# Designing a minibinder against an AsnC family regulator

The binder covers a patch made of a helix, neighbouring strands and two loops on its target, a putative AsnC family transcriptional regulator from Thermoproteota. Hydrophobic side chains lie among polar and charged ones there.

Target sequence: MVDEVDLRIIDKLLRNARSTYSEIAREIGLSDVAVMKRVRKLEQEGVIKKYTAIVDPWKLGYGKVSITGVNVQPDKLFNVIEELKKRDYVKHLVVTSGDHNVIALILARSSEEMIRIHDEISRLDGVVKVYPAIVSDIIKDEMRI

Starting binder, 74 residues: MSEGFAEFLERFREEHRSGKLPKFLSPEFFERIARNYRDRVEYLRSIGDPRDEESIRNKELQVRYAEVLLEELQ

Backbone model:
């Protein structure tokens, strides 16, 4: 499905999504058209889901960042996932098999707002306990292959 | 089956029938949950800590619910 040439193209895009087909082609030894066709196929097949930017949340005015664990009664898990997915302050949401059913990346403007967010989540039907984990720093946030 | 899961299952069936089921509620999603939770249960049982008994029971139940939902999609 994804071959070695595709992986090299993906690696270039992960390092710099603003790379042009021409720049990628030059670096890996293909024609512009060959790169373009491969990228379009990767997009159509959903291997490349979207293009975005990695940002520094504190420089955007988010004074608090949390990687919050949430434990949920088994019969309410999927309802809680749907509820959390709707919340704008939840920027990333995963279901895990570890000590927490879900883990949410939450951005808030202040400590007071973060406290209110965690309280709101704790009151959702089926939530057993919320485990705040305030982020001191983001040391590595790049996806590489 | 609990009353809460029964309510969710009824809504799930209706949304599936009507084509309105959220995309993330896919066969792959439920398969991964069931597989990863089974693996975790196996790991916890190998440790044998009595304090994990409730977690094991809850994860086994979650596996059962995920499998029921997966069947609805197939």
């Amino acid at each position: 499905m994804v071959d070695e040439v595709d992986l090299r193209i993906i690696d270039k895009l992960l390092r710099n999504a603003r790379s042009t087909y021409s720049e990628i082609a030059r670096e890996i030894g293909l024609s512009d058209v060959a790169v373009m066709k491969r990228v379009r196929k990767l997009e159509q097949e959903g291997v490349i889901k979207k293009y975005t930017a990695i940002v520094d949340p504190w420089k955007l005015g988010y004074g608090k960042v949390s990687i919050t664990g949430v434990n949920v009664q088994p019969d309410k898990l999927f309802n809680v996932i749907e509820e959390l997915k709707k919340r704008d302050y939840v920027k990333h949401l995963v279901v895990t098999s570890g000590d927490h059913n879900v883990i949410a990346l939450i951005l808030a403007r202040s400590s007071e707002e973060m406290i209110r967010i965690h309280d709101e989540i704790s009151r959702l039907d089926g939530v057993v306990k919320v485990y705040p984990a305030i982020v001191s720093d983001i040391i590595k946030d790049e996806m590489r292959i | 089956m609990s009353e809460g899961f029964a309510e969710f299952l009824e809504r799930f069936r209706e949304e599936h029938r009507s084509g309105k089921l959220p995309k993330f509620l896919s066969p792959e999603f439920f398969e991964r949950i069931a597989r990863n939770y089974r693996d975790r249960v196996e790991y916890l049982r190998s440790i044998g800590d009595p304090r994990d008994e409730e977690s094991i029971r809850n994860k086994e139940l979650q596996v059962r619910y995920a499998e029921v939902l997966l069947e609805e999609l197939q």

The target's Leu77, Phe78, Ile81 and Val95 form a nonpolar surface. Its helix also presents Asn79, Glu82 and Lys85, while one loop carries Pro74, Asp75 and Lys76, and the other Ser97, Gly98 and Asp99. Below, residues numbered 72 or higher belong to the target, and the rest to the binder.

All structures and outcomes are computed rather than measured, so the effects on binding may not hold in reality. Each variant is made from, and compared with, the best design so far, called the template.

## Asn36Leu+Tyr37Ser+Asn58Phe

Q: What happens with Asn36Leu+Tyr37Ser+Asn58Phe, in binder helices 2 and 3?

A: The variant ranks worse. Tyr37 hydrogen-bonds to the target's Asn101 and Thr96 backbone and rests against Ser97, whereas the small serine only grazes Ser97. Leu36 and Phe58 find no new partners, so losing the ring is the likeliest cause.

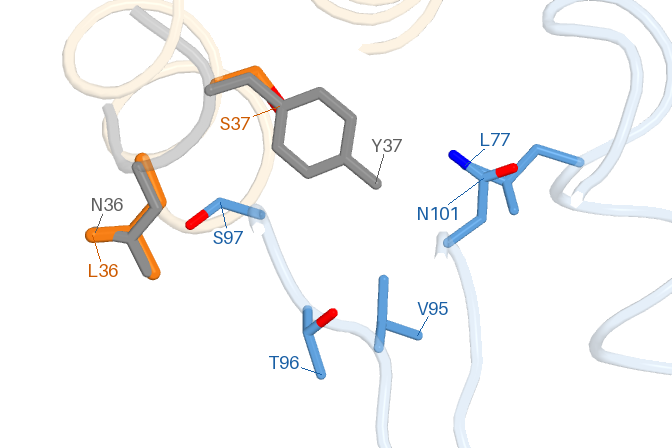
Tyr37Ser and Asn36Leu near target Thr96, Ser97 and Asn101, with old side chains gray, new ones orange and target residues blue. The close-ups each come from a single predicted structure, whose polar contacts are dashed; the text counts only contacts that most of the models share.

## Phe24His+Tyr65Asn

Q: How does Phe24His+Tyr65Asn, in a binder loop and helix 3, fare?

A: It is predicted to destabilize the complex. His24 hydrogen-bonds to target Glu82 but gives up phenylalanine's contact with Ile81. Asn65 hardly reaches Pro74 and Asp75, which tyrosine covers, and binder Arg11 loses its bonds to Asn79 and Glu82. The new hydrogen bond apparently cannot repay these losses.

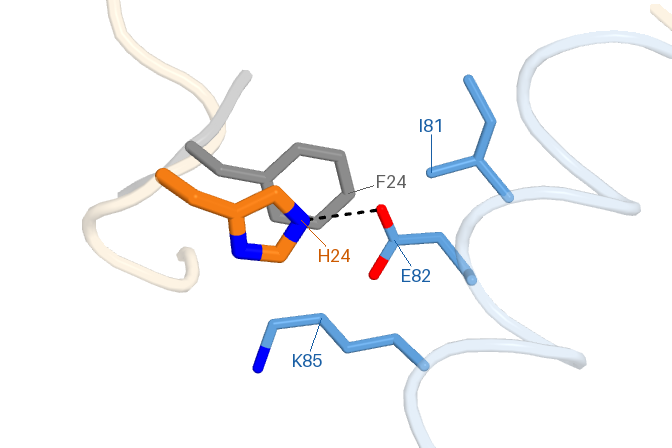
Phe24His beside target Ile81, Glu82 and Lys85.

## Gly4Arg+Phe5Lys

Q: Gly4Arg+Phe5Lys adds positive charge to helix 1. What follows?

A: The design ranks far worse and cannot be placed reliably on the target. In the template, Phe5 lies against target Asp75, and Gly4 skims Asp75 and Lys76. Repulsion from Lys76 is conceivable, but there are no dependable new contacts to explain the result.

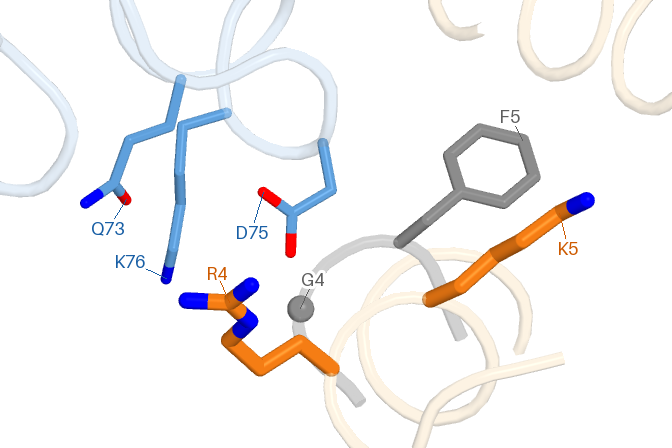
Gly4Arg+Phe5Lys near target Gln73, Asp75 and Lys76.

## Arg40Gln+Lys59His

Q: What does Arg40Gln+Lys59His do in helices 2 and 3?

A: It ranks worse. Gln40 touches target Gly98 but lacks arginine's salt bridge to Asp99. Lys59 hydrogen-bonds to the backbone at Ser97 and Gly98, while histidine keeps only the Gly98 bond. This acidic loop probably favors long, positive side chains.

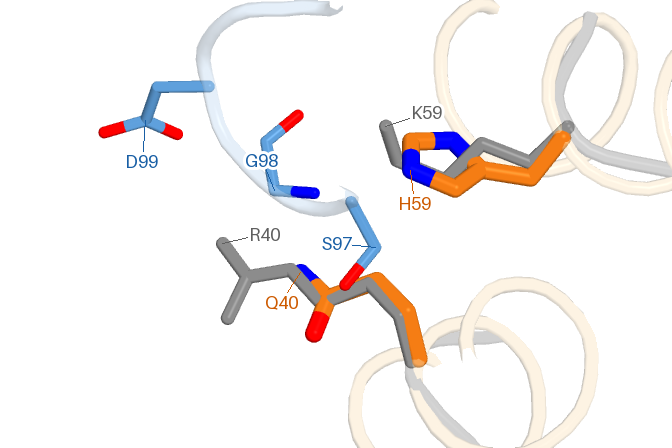
Arg40Gln+Lys59His at target Ser97, Gly98 and Asp99.

## Phe24Leu+Arg40Ile

Q: Where does Phe24Leu+Arg40Ile, with aliphatic residues in the loop and helix 2, rank?

A: Far worse, with no trustworthy bound arrangement. It removes both the ring that meets target Ile81, Glu82 and Lys85 and the charge that pairs with Asp99. Either loss could be responsible.

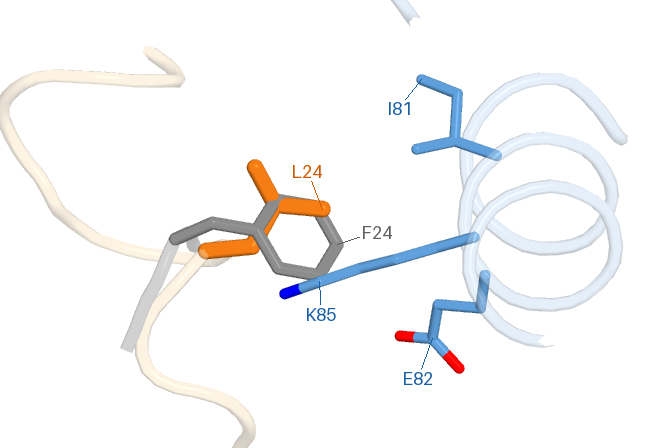
Phe24Leu with target Ile81, Glu82 and Lys85.

## Gln62Met+Tyr65Lys

Q: What is the effect of Gln62Met+Tyr65Lys, both in helix 3?

A: The pair is predicted to destabilize the complex. Met62 keeps glutamine's contacts with target Pro74 and Leu77 and adds Val72 and Asn101. Lys65 still meets Pro74 and Asp75, but binder Ser2 and Arg11 lose their hydrogen bonds to Asp75 and Asn79. A flexible lysine may cover proline less well than a flat ring does.

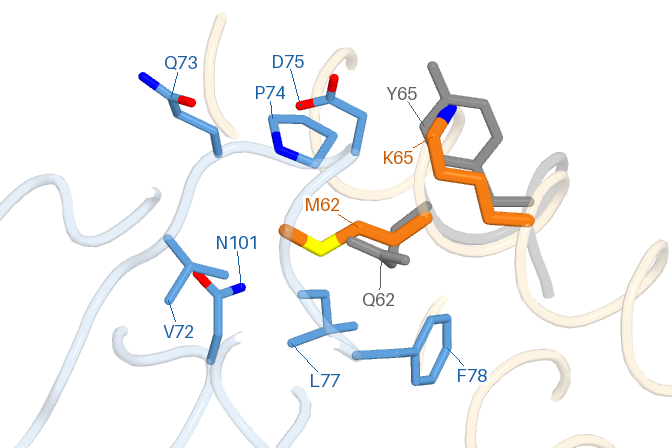
Gln62Met+Tyr65Lys around target Val72, Pro74, Asp75, Leu77 and Asn101.

## Asn58Tyr+Leu69Phe

Q: Asn58Tyr+Leu69Phe adds aromatic rings to helix 3. How does it compare?

A: It ranks far worse. Tyr58 extends beyond target Pro74 to hydrogen-bond with Asn101 and the Val72 backbone, and Phe69 meets Phe78 as leucine does. Meanwhile, binder Tyr37 loses its Asn101 bond and Phe5 leaves Asp75. Crowding is possible, though the contacts do not explain so large a drop.

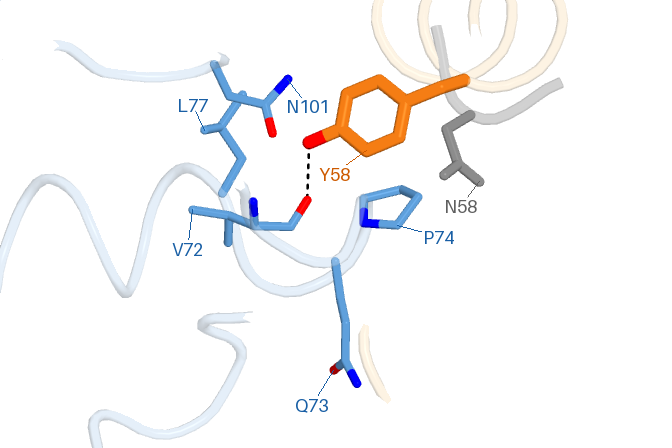
Asn58Tyr beside target Val72, Gln73, Pro74 and Asn101.

## Phe24Ser+Asn58Asp+Tyr65Leu

Q: What comes of Phe24Ser+Asn58Asp+Tyr65Leu, in the loop and helix 3?

A: A large destabilization is predicted. Ser24 loses target Ile81 and Glu82 and only brushes Lys85, while Leu65 keeps Asp75 but loses Pro74. Asp58 stays against Pro74. Removing both rings plausibly leaves too much surface uncovered, although the new charge may contribute.

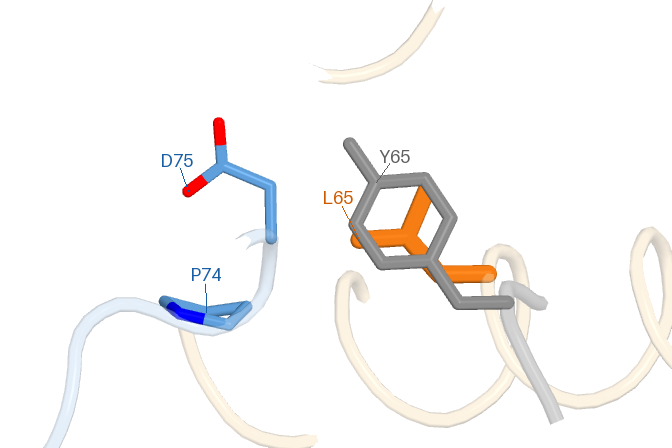
Tyr65Leu next to target Pro74 and Asp75.

## Leu25Trp

Q: How does the loop substitution Leu25Trp fare?

A: It ranks about the same and is not kept. Leucine scarcely reaches target Glu82, whereas tryptophan lies against Phe78 and Ile81. Lost hydrogen bonds, from binder Arg11 to Asn79 and Tyr37 to Asn101, may offset that gain.

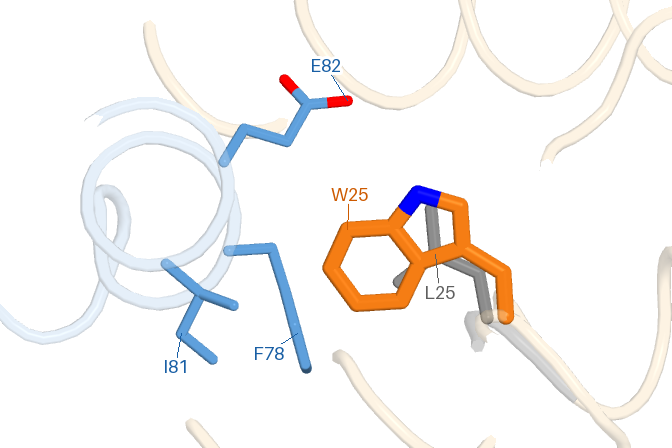
Leu25Trp near target Phe78, Ile81 and Glu82.

## Tyr37Phe

Q: Tyr37Phe removes a hydroxyl from helix 2. What is the result?

A: The rank is essentially unchanged, and the starting design remains the template. The hydrogen bonds to target Thr96 and Asn101 disappear, but the ring gains Leu77 and Val95. Nonpolar contact seems to compensate, which the earlier serine does not offer.

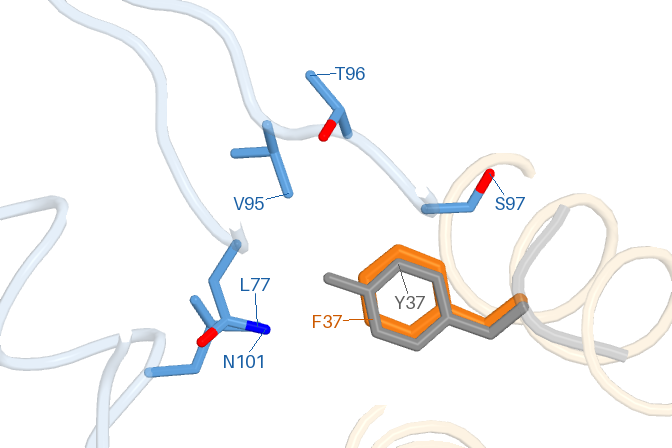
Tyr37Phe among target Leu77, Val95, Thr96, Ser97 and Asn101.

## Gly4Ala+Gln62Met

Q: What happens with Gly4Ala+Gln62Met, in helices 1 and 3?

A: This variant ranks better and becomes the template. Ala4 makes fuller contact with target Lys76, and alanine generally suits a helix better than glycine. Met62 adds Asn101 and offers Pro74 and Leu77 a more hydrophobic partner. Neither substitution is isolated, but the result points to Lys65 as the liability in Gln62Met+Tyr65Lys.

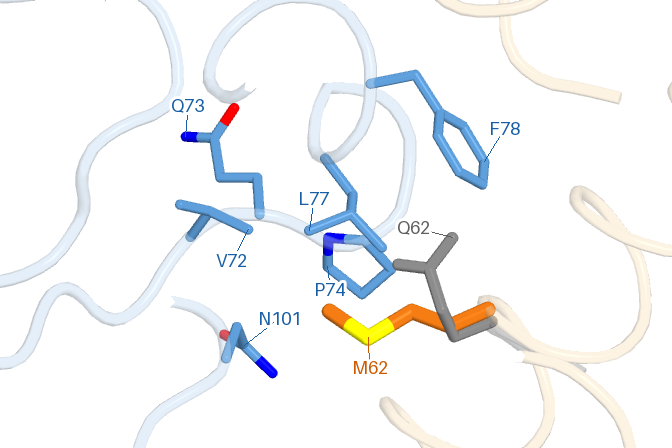
Gln62Met beside target Pro74, Leu77 and Asn101.

## Tyr37Phe with Ala4 and Met62

Q: How does Tyr37Phe fare on this template?

A: Here it is predicted to stabilize the complex, and it is carried forward. The same hydrogen bonds are lost, while the ring adds target Val95 and Thr96 to its Ser97 contact. Tyr37 in this template bonds to Thr96 without lying closely against it, so phenylalanine may have more to gain. A substitution's value can depend on its background.

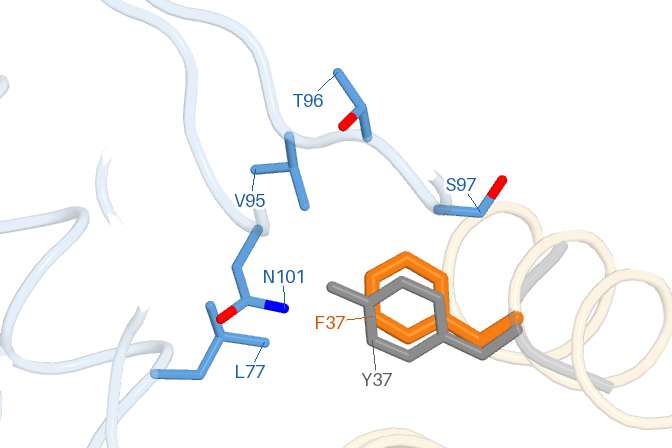
Tyr37Phe with target Val95, Thr96, Ser97 and Asn101.

## Lys20Glu

Q: What does the charge reversal Lys20Glu do in the binder's loop?

A: The rank hardly moves, and the template stays. Neither side chain has a lasting contact with the target, which probably explains the indifference.

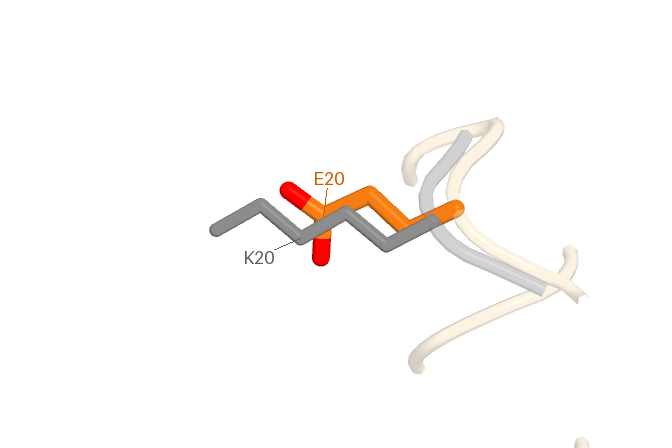
Lys20Glu, with no target residue close enough to draw.

## Phe24Trp+Phe29Met

Q: Where does Phe24Trp+Phe29Met, in the loop and helix 2, rank?

A: About level with the template, so it is not adopted. Trp24 keeps target Ile81 and Lys85 and adds Glu82, while Met29 keeps Phe78 but loses Val95. The effects may cancel, or both may be small.

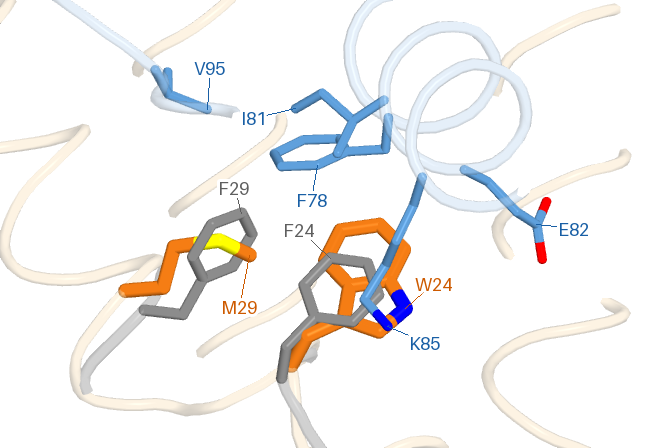
Phe24Trp+Phe29Met near target Phe78, Ile81, Glu82, Lys85 and Val95.

## Asn36Ser

Q: Asn36Ser shortens a polar side chain in helix 2. What follows?

A: Predicted stability is much the same, and the template is unchanged. Serine hydrogen-bonds to target Ser97, which asparagine only skims, but binder Phe29 loses Val95. The new bond may be worth little because it competes with water.

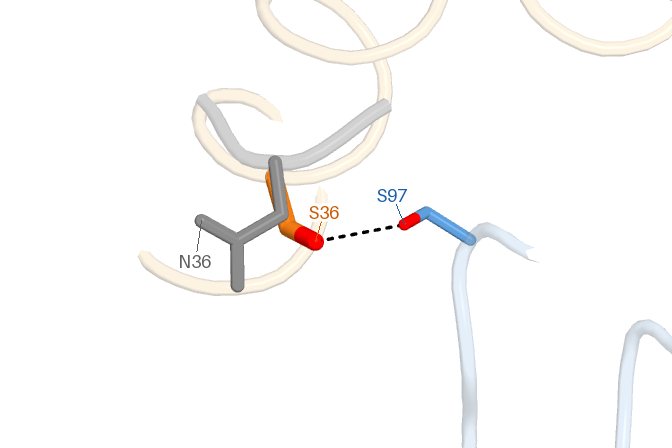
Asn36Ser beside target Ser97.

## Met62Phe

Q: What is the effect of Met62Phe in helix 3?

A: It is predicted to destabilize the complex greatly. Phenylalanine keeps target Pro74, Leu77 and Asn101 and adds Val72, while binder Lys59 loses close contact with Ser97. These changes do not account for the drop; perhaps a rigid ring fits poorly where methionine can bend.

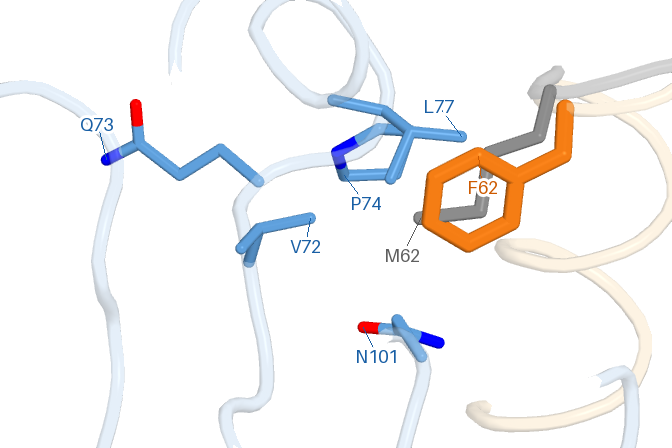
Met62Phe among target Val72, Pro74, Leu77 and Asn101.

## Leu25Trp+Ile33Phe+Asn36Ser

Q: How does Leu25Trp+Ile33Phe+Asn36Ser, in the loop and helix 2, compare?

A: It ranks better and becomes the template. Phe33 adds target Leu77 to isoleucine's contacts with Phe78 and Val95. Trp25 covers Phe78 and Ile81 as binder Phe29 and Phe24 give them up, and hydrogen-bonds to Glu82. Ser36 bonds to Ser97. Since Leu25Trp and Asn36Ser are each neutral alone, the gain may come from Phe33 or from the combination.

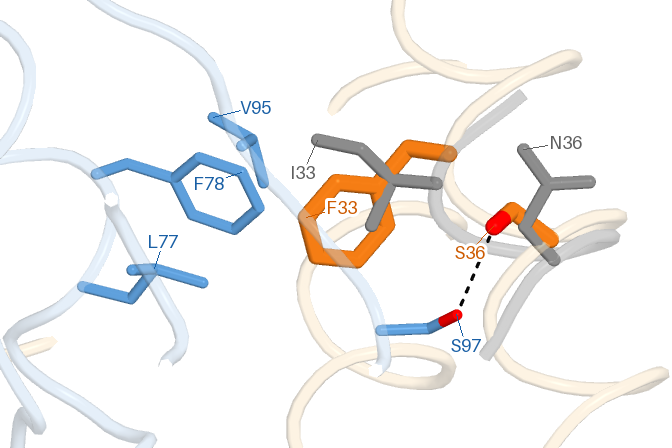
Ile33Phe and Asn36Ser with target Leu77, Phe78, Val95 and Ser97.

## Gly4Ala+Leu25Trp+Ile33Phe+Asn36Ser+Tyr37Phe+Gln62Met

The best design overall carries these six substitutions. It ranks far better than the start, and its interface is predicted with confidence.

Final sequence: MSEAFAEFLERFREEHRSGKLPKFWSPEFFERFARSFRDRVEYLRSIGDPRDEESIRNKELMVRYAEVLLEELQ

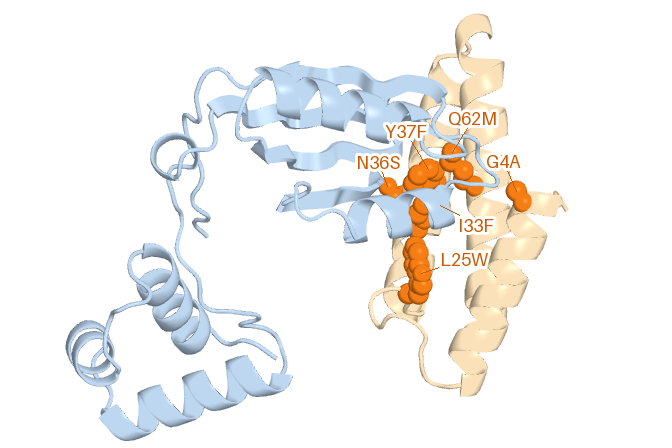
The whole final complex, with the target pale blue, the binder pale orange and side chains that differ from the start as orange spheres.

## What this target wants from a binder

The predictions favor aromatic cover for the target's Leu77, Phe78, Ile81 and Val95. Binder Trp25, Phe33 and Phe37 supply it alongside Phe8, Phe29 and Phe30, and position 37 does not need a hydroxyl. Around target Pro74, the favored design has flexible methionine at 62, tyrosine at 65 and asparagine at 58, with a small alanine at 4 beside Lys76.

Among the polar contacts, it keeps Arg40 paired with target Asp99, Lys59 at the Gly98 backbone and Arg11 at Asn79 and Glu82, while Ser2 and Ser36 bond to Asp75 and Ser97.

The predictions disfavor phenylalanine at 62. On the less direct evidence of combined substitutions, they also disfavor giving up the large aromatics at 24, 37 and 65, removing positive charge at 40 and 59, adding it at 4 and 5, or putting a ring at 58. Extra contacts alone do not ensure a better rank.